The target is a MarR family winged helix-turn-helix transcriptional regulator from Actinomycetes, possibly one domain of the full protein.

Target sequence: MTVSSREPLIDLIESALHITRGLETRKFDDPRIVELTPVERLVIQYLERTPGASLHDVAAEVNLQVSNASAAIKRLVDVGLVERERDPEDGRRMILSLTRRAAENLGRVHEEWLRVVDGAGLEDVDVEVALRVLRSLDGWIAANRRATQPT

The starting design is a minibinder of 74 residues: SREEIKRDFRRRFNALDRRFKALQQRLQALRAQNAAAGGNDPAIQAQIDAVKDQIDDVFDQEDELYEQYKAAIQ

Predicted structure:
């Protein structure tokens, strides 16, 4: 294998990092938006698919210790994006659901992202290929995180 | 100016957010009270439902304010 076959992959990764920085440094135009950390965004996305999930379900999905997931949930409750209620059928279990604000907040962030990139002239087929590549990289890195975790 | 308009609307959005946060704190307190009472007290549940309705009302007002904001900065 040669250096030439690695250069596009390195460029892709650096480009993804630059895109992330570019979006994170922008101020949102919509004053209704509550800014979320990446973990908080994953929690919201999971609860959108799985209303009534438990804290342990969320912790497992986002690969966090329960205490770290609990801290993220607490902030999301405090800012009004998540409801936390005792499960009426099992009083030891808390169930979680999105508020009206959470679903709208995520949509508003996505609308601003789409506006930022609107002039890039992207074709759907190219976006689909890139998405497949990025999902493969993300999945591989996440799977290998345990093998290289700092102590 | 456009920046003065944005600042005025941000103050009005912040006022709605303060109302929301107060209602959210009350909701959490009522849920804790309900859990301590066994989770099925109809009087506490009625108060929870009323606070949730007030929260929905704040969100409706926020959306209406946003439509005014969009029109003002066009």
């Amino acid at each position: 294998m040669t250096v030439s076959s690695r250069e596009p992959l390195i460029d892709l990764i650096e480009s993804a990092l630059h895109i992330t920085r570019g979006l994170e440094t922008r101020k949102f135009d919509d004053p209704r938006i509550v800014e979320l950390t990446p973990v908080e965004r994953l929690v919201i996305q999971y609860l959108e698919r799985t209303p009534g999930a438990s804290l342990h379900d969320v912790a497992a999905e986002v690969n966090l210790q329960v205490s770290n997931a609990s801290a993220a949930i607490k902030r999301l409750v405090d800012v009004g994006l998540v409801e936390r209620e005792r499960d009426p059928e099992d009083g030891r279990r808390m169930i979680l659901s999105l508020t009206r604000r959470a679903a709208e907040n995520l949509g508003r962030v996505h609308e601003e992202w789409l506006r930022v990139v609107d002039g890039a002239g992207l074709e759907d087929v190219d976006v689909e290929v890139a998405l497949r590549v990025l999902r493969s990289l993300d999945g591989w890195i996440a799977a290998n995180r345990r093998a290289t975790q700092p102590t | 100016s456009r920046e003065e308009i944005k600042r005025d609307f941000r103050r009005r959005f912040n006022a709605l957010d303060r109302r929301f946060k107060a209602l959210q704190q009350r909701l959490q307190a009522l849920r804790a009270q309900n859990a301590a009472a066994g989770g099925n007290d109809p009087a506490i549940q009625a108060q929870i439902d009323a606070v949730k309705d007030q929260i929905d009302d704040v969100f409706d007002q926020e959306d209406e304010l946003y439509e005014q904001y969009k029109a003002a900065i066009q």

The site takes in a target loop around Pro31 and Arg32, a helix ending near Val77 to Val79, the strand that follows, and Arg101 on another helix. The binder lays two helices against it. All structures and binding effects here are computed, and none has been measured. Each round modifies the reference, the best design so far, which changes only when a variant ranks higher.

What does D60L do? The binder's Asp60, on helix 2, has no lasting contact with the target.

Prediction: Computed binding is about the same, and the starting design remains the reference. Leucine finds no steady partner either, so exchanging a charge for a hydrophobic group here seems to matter little.

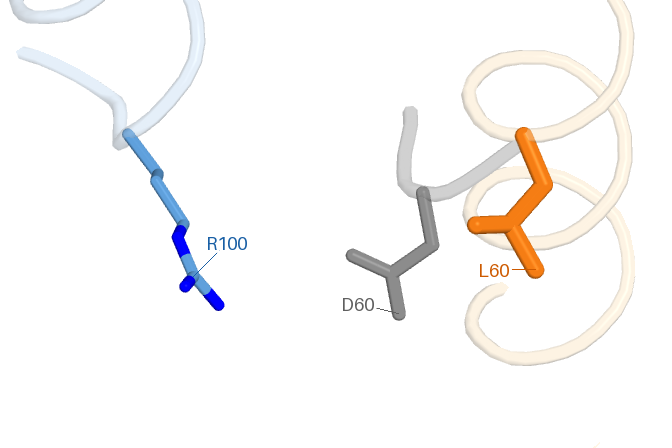
D60L near target Arg100, with the old side chain in gray, the new one in orange and the target in blue. Only one of the repeated predictions is pictured each time, with dashes for its possible hydrogen bonds; the text counts only contacts that most of the models share.

What follows from D17M/F20M/E62D? The binder's Asp17 and Glu62 form salt bridges with target Arg101, and Glu62 also lies against Arg32. Its Phe20 rests on target Val79 and Gly80.

Prediction: Predicted affinity decreases sharply, and no reliable binding arrangement emerges. Removing one acid, shortening another and giving up a flat ring could each hurt, but their effects cannot be separated.

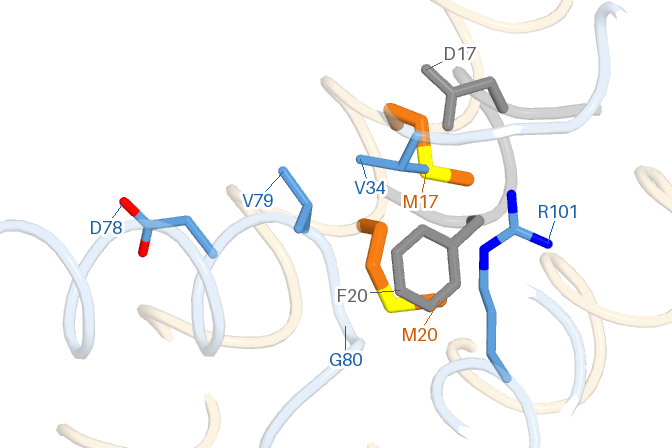
F20M and D17M with target Val34, Asp78, Val79, Gly80 and Arg101.

How does F59E fare? The binder's Phe59, on helix 2, leans against target Arg100 and Arg101.

Prediction: The variant ranks lower and cannot be placed on the target with confidence. An acid might seem a natural partner for arginines, but their side chains also have hydrocarbon stems, which probably favor nonpolar cover here.

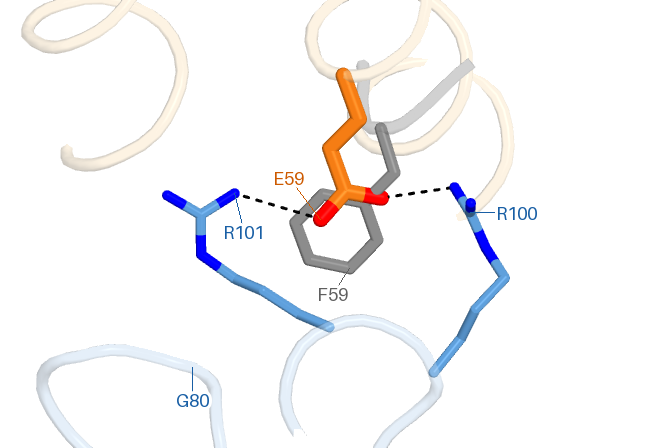
F59E with target Gly80, Arg100 and Arg101.

What happens with A35W? The binder's Ala35, on helix 1, makes no steady contact with the target.

Prediction: Computed binding goes up, and this design becomes the reference. Tryptophan reaches target Arg86 and Met94. Its broad ring likely buries surface that alanine is too short to cover, extending the interface.

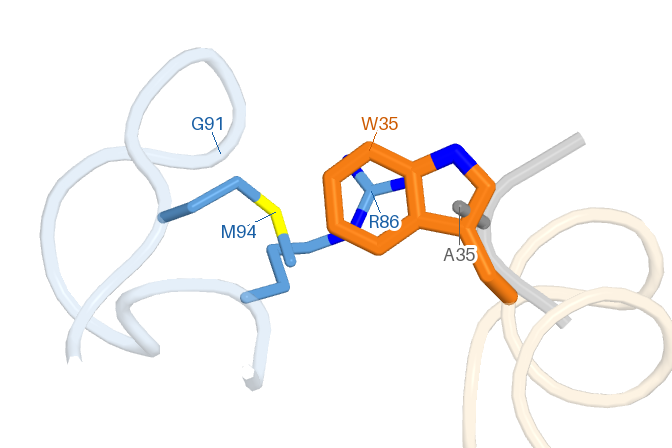
A35W with target Arg86, Gly91 and Met94.

What is the effect of F13M/F20R? In the reference, the binder's Phe13 sits on target Pro31, and its Phe20 on Val79 and Gly80.

Prediction: The predicted effect is negative. Met13 only grazes target Arg32, while Arg20 touches Val79 and hydrogen bonds to the backbone of Asp78. Contacts shift elsewhere too, with the binder's Gln24 and Gln28 letting go of target Val77. The new bonding apparently fails to make up for the lost aromatic packing, though neither replacement can be blamed alone.

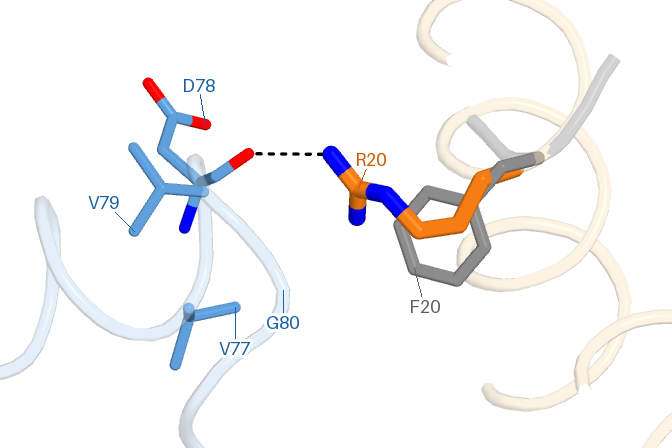
F20R with target Val77 to Gly80, the old binder superimposed on the new pose.

What about F13N by itself? The ring of the binder's Phe13 covers target Pro31.

Prediction: Computed binding goes down steeply, leaving no trustworthy pose. Proline offers a nonpolar face that suits aromatic rings, and a small, polar asparagine is probably a poor cover for it.

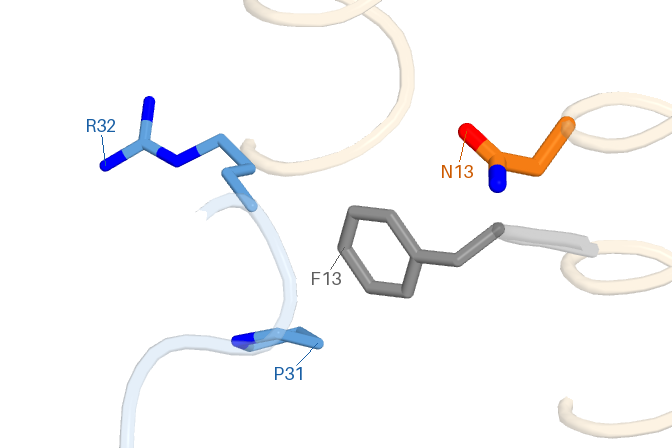
F13N with target Pro31 and Arg32.

Where does D17R/N34L lead? Both binder positions are on helix 1. Asp17 no longer holds its initial salt bridge in the current reference, and Asn34 has no regular partner.

Prediction: Predicted affinity increases, and both replacements are carried forward. Arg17 hydrogen bonds to the backbone of target Pro31, while Leu34 stays clear of the target. The binder's Lys21 now meets target Asp78 and its Tyr69 bonds to the Asp29 backbone, although its Asp63 loses salt bridges to Arg32 and Arg108. Arginine's reach and hydrogen bond donors suit a loop's exposed carbonyls, making it the likelier contributor, but it is not tested alone.

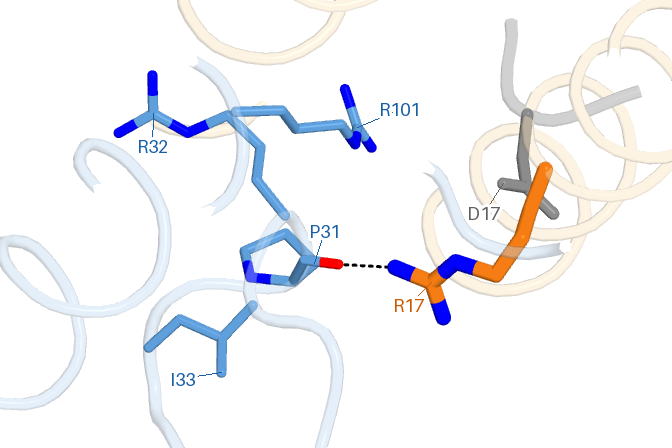
D17R with target Pro31, Arg32, Ile33 and Arg101.

How does Y66L compare? The binder's Tyr66, on helix 2, spreads across target Asp30, Pro31 and Arg32.

Prediction: This design ranks far lower. Leucine keeps Pro31 and Arg32 but misses Asp30. The binder shifts, forming salt bridges elsewhere while its Arg17 loses the loop backbone and its Lys21 and Gln24 leave target Asp78. Hydrophobicity alone seems insufficient here, and a broad ring may help set the binder's position.

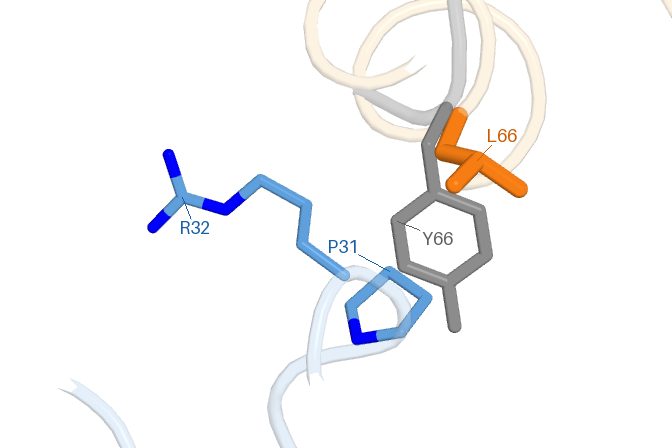
Y66L with target Pro31 and Arg32, the old binder overlaid on the new pose.

What comes of K21Q/Q24D/F59I? The binder's Lys21 and Gln24 lie against target Asp78, and Gln24 hydrogen bonds to the Val77 backbone. Its Phe59 contacts target Arg101.

Prediction: The predicted effect is strongly negative, with no dependable pose. Aspartate cannot normally donate a hydrogen bond as glutamine does, and it brings negative charge toward Asp78 just as the lysine's positive charge disappears. That is a plausible cause, though isoleucine may also contribute.

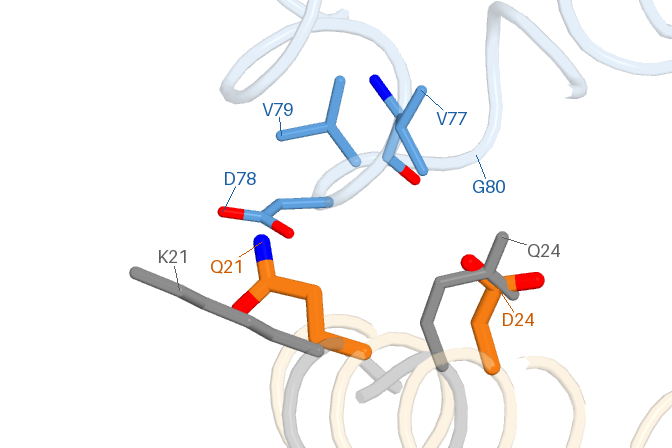
Q24D and K21Q with target Val77, Asp78, Val79 and Gly80.

What does Y66H change? The binder's Tyr66 again starts out over target Asp30, Pro31 and Arg32.

Prediction: Predicted affinity decreases. Histidine keeps those contacts and adds a hydrogen bond to Asp30, and the binder's Asp63 regains its salt bridges. However, its Lys21 leaves target Asp78 and its Tyr69 loses the bond to Asp29. The drop is milder than with leucine, suggesting that a small ring partly substitutes for a large one.

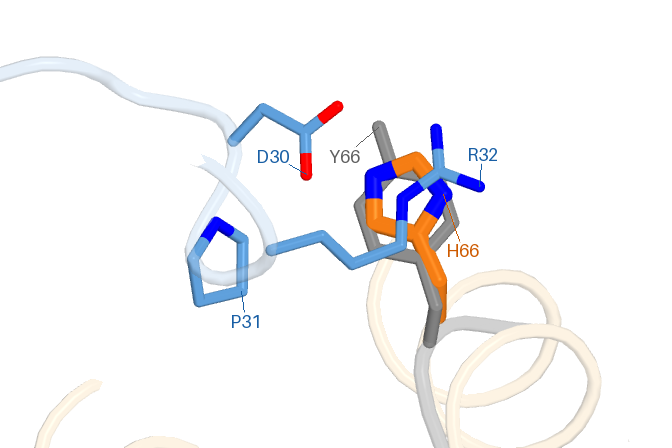
Y66H with target Asp30, Pro31 and Arg32.

What results from Q28Y? The binder's Gln28, on helix 1, touches target Val77.

Prediction: The design ranks higher and takes over as the reference. Tyrosine keeps Val77, lies against target Arg84 and hydrogen bonds to that residue's backbone. A ring tipped with a hydroxyl appears well suited to a spot where nonpolar surface adjoins the edge of a strand.

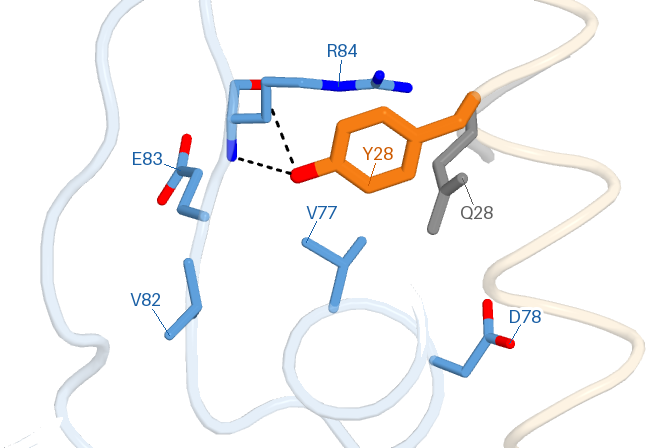
Q28Y with target Val77, Asp78, Val82, Glu83 and Arg84.

How does N14D/F59L/E67K perform? The binder's Phe59 rests on target Arg101, while its Asn14 and Glu67 have no persistent target contacts.

Prediction: Computed binding goes up, so all three replacements enter the reference. Leu59 preserves the Arg101 contact, and Asp14 and Lys67 remain without steady partners. The binder's Arg10 gains a hydrogen bond to the backbone of target Asp29, and its Phe20 now reaches Arg101. Position 59 evidently can do without a ring, but the contacts do not reveal which replacement brings the gain.

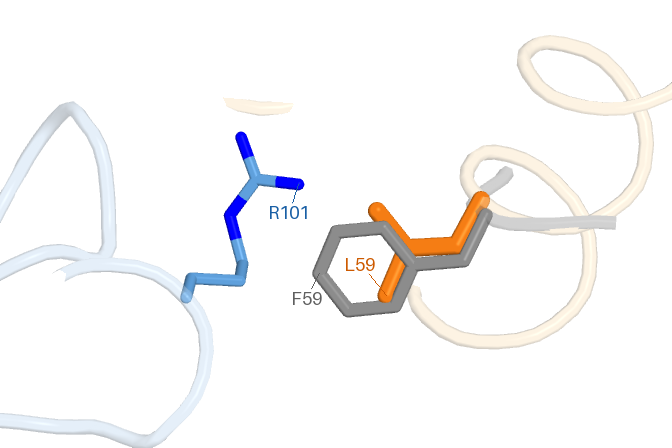
F59L with target Arg101.

What happens under F20H/Y28Q/W35A? The binder's Phe20 covers target Val79, Gly80 and Arg101. Its Tyr28 engages Val77 and Arg84, and its Trp35 now lies on Arg86 and Gly91.

Prediction: There is a large decrease in predicted affinity. His20 retains only Arg101, Gln28 only Val77, and Ala35 is left with a backbone hydrogen bond to Arg86. The binder's Arg10 also releases the target loop. Undoing two earlier gains probably explains much of the loss, so the cost of histidine itself is unclear.

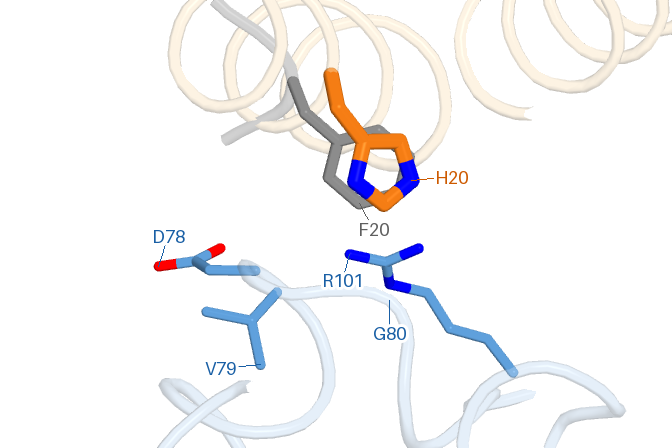
F20H with target Asp78, Val79, Gly80 and Arg101.

What is the outcome of R31H? The binder's Arg31, on helix 1, hydrogen bonds to the backbone of target Arg84.

Prediction: Computed binding goes down a long way. Histidine makes no stable contact, probably because it is too short. The binder's neighboring Tyr28 still bonds to Arg84, but loses its hold on that backbone and on Val77. Arg31 thus seems to support the tyrosine's placement as well as making its own bond.

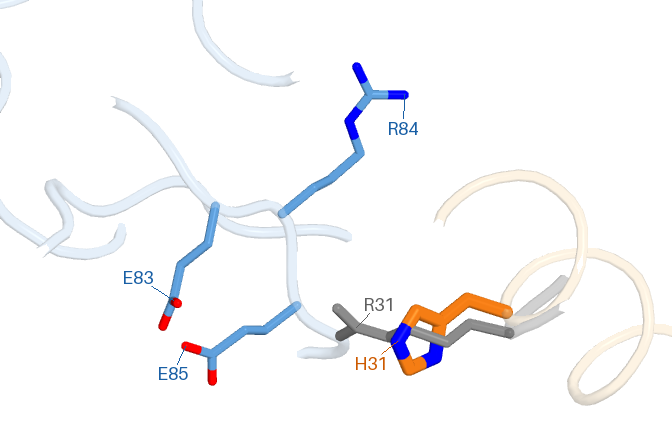
R31H with target Glu83, Arg84 and Glu85.

Where does K21N/Y66F/Y69H rank? The binder's Lys21 touches target Asp78, and its Tyr66 spans Asp30 to Arg32. Its Tyr69 sits on Pro31 and hydrogen bonds to the Asp29 backbone.

Prediction: It ranks much lower. Phe66 keeps the tyrosine's contacts, but Asn21 and His69 lose theirs. The binder moves, pulling its Arg10 off the loop and bringing its Arg17 near the like charge of target Arg101. The shorter side chains at 21 and 69 are the more obvious suspects, although a role for the Tyr66 hydroxyl cannot be excluded.

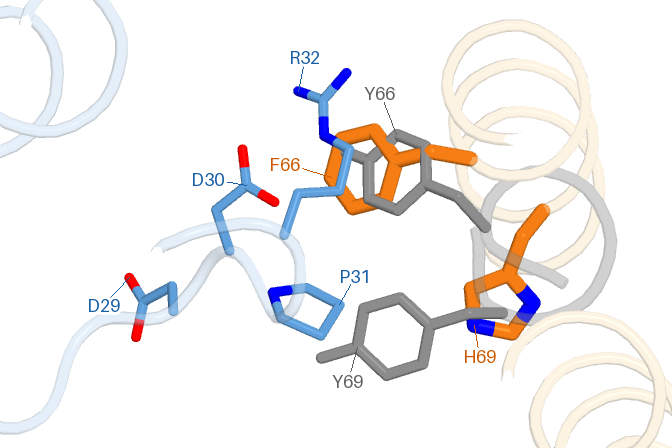
Y66F and Y69H with target Asp29, Asp30, Pro31 and Arg32.

What does Q24N/Y28W bring? The binder's Gln24 bonds to the backbone of target Val77 and touches Asp78. Its Tyr28 lies on Val77 and Arg84 and bonds to the Arg84 backbone.

Prediction: The predicted effect is negative. Asn24 keeps the hydrogen bond but no longer reaches Asp78. Trp28 adds contact with target Glu83 yet lacks the backbone bond, and the binder's Arg10 slips off Pro31. Extra ring area apparently does not offset these losses, though the two replacements are not separated.

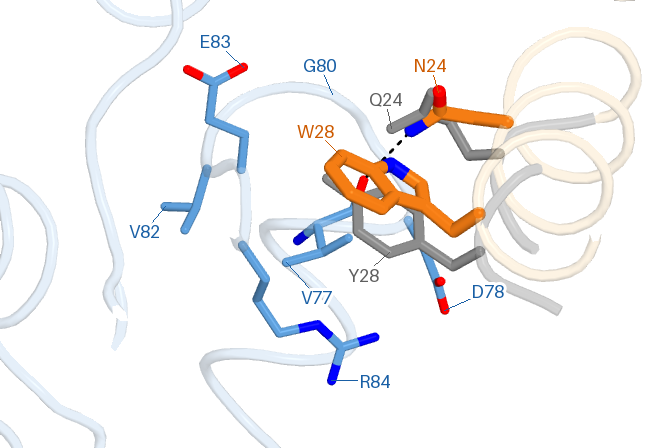
Y28W and Q24N with target Val77, Asp78, Gly80, Val82, Glu83 and Arg84.

The best design overall comes from the N14D/F59L/E67K round and carries N14D/D17R/Q28Y/N34L/A35W/F59L/E67K. It ranks far higher than the starting design, and its interface is predicted with confidence.

Final sequence: SREEIKRDFRRRFDALRRRFKALQQRLYALRAQLWAAGGNDPAIQAQIDAVKDQIDDVLDQEDELYKQYKAAIQ

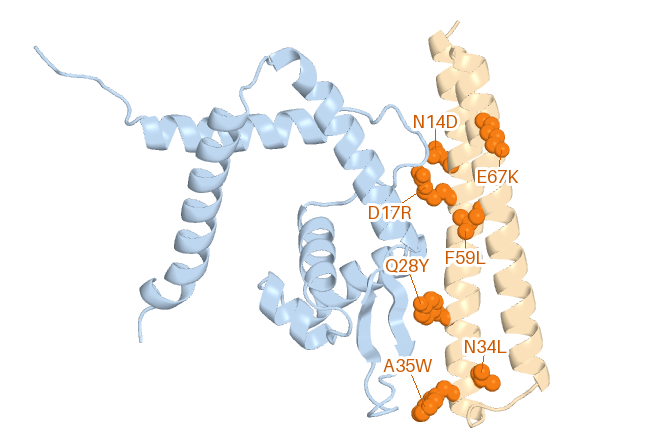
The whole final complex, with the target in pale blue, the binder in pale orange and side chains that differ from the start as orange spheres.

For this target, the predictions favor aromatic cover around the Pro31 loop, supplied by the binder's Phe13, Tyr66 and Tyr69. Its Arg10 and Arg17 add long hydrogen bond donors that reach the loop backbone. In the middle of the site, the favored design places Phe20 over target Val79 and Gly80, with Lys21, Gln24 and Gln25 beside Asp78. Target Arg101 is met by a nonpolar side chain at binder position 59 and a salt bridge from Glu62, although several of these preferences rest on combined replacements.

Along the target's strand, the predictions favor Tyr28 and Arg31 in the binder, both bonding to the Arg84 backbone, and a large ring at 35 against Arg86. They argue against a small polar residue at 13, a shorter side chain at 31, leucine or histidine at 66, an acid at 59 and, less certainly, an acid at 24. An added hydrogen bond is not enough by itself, since designs that gain one while giving up a large ring can still rank lower.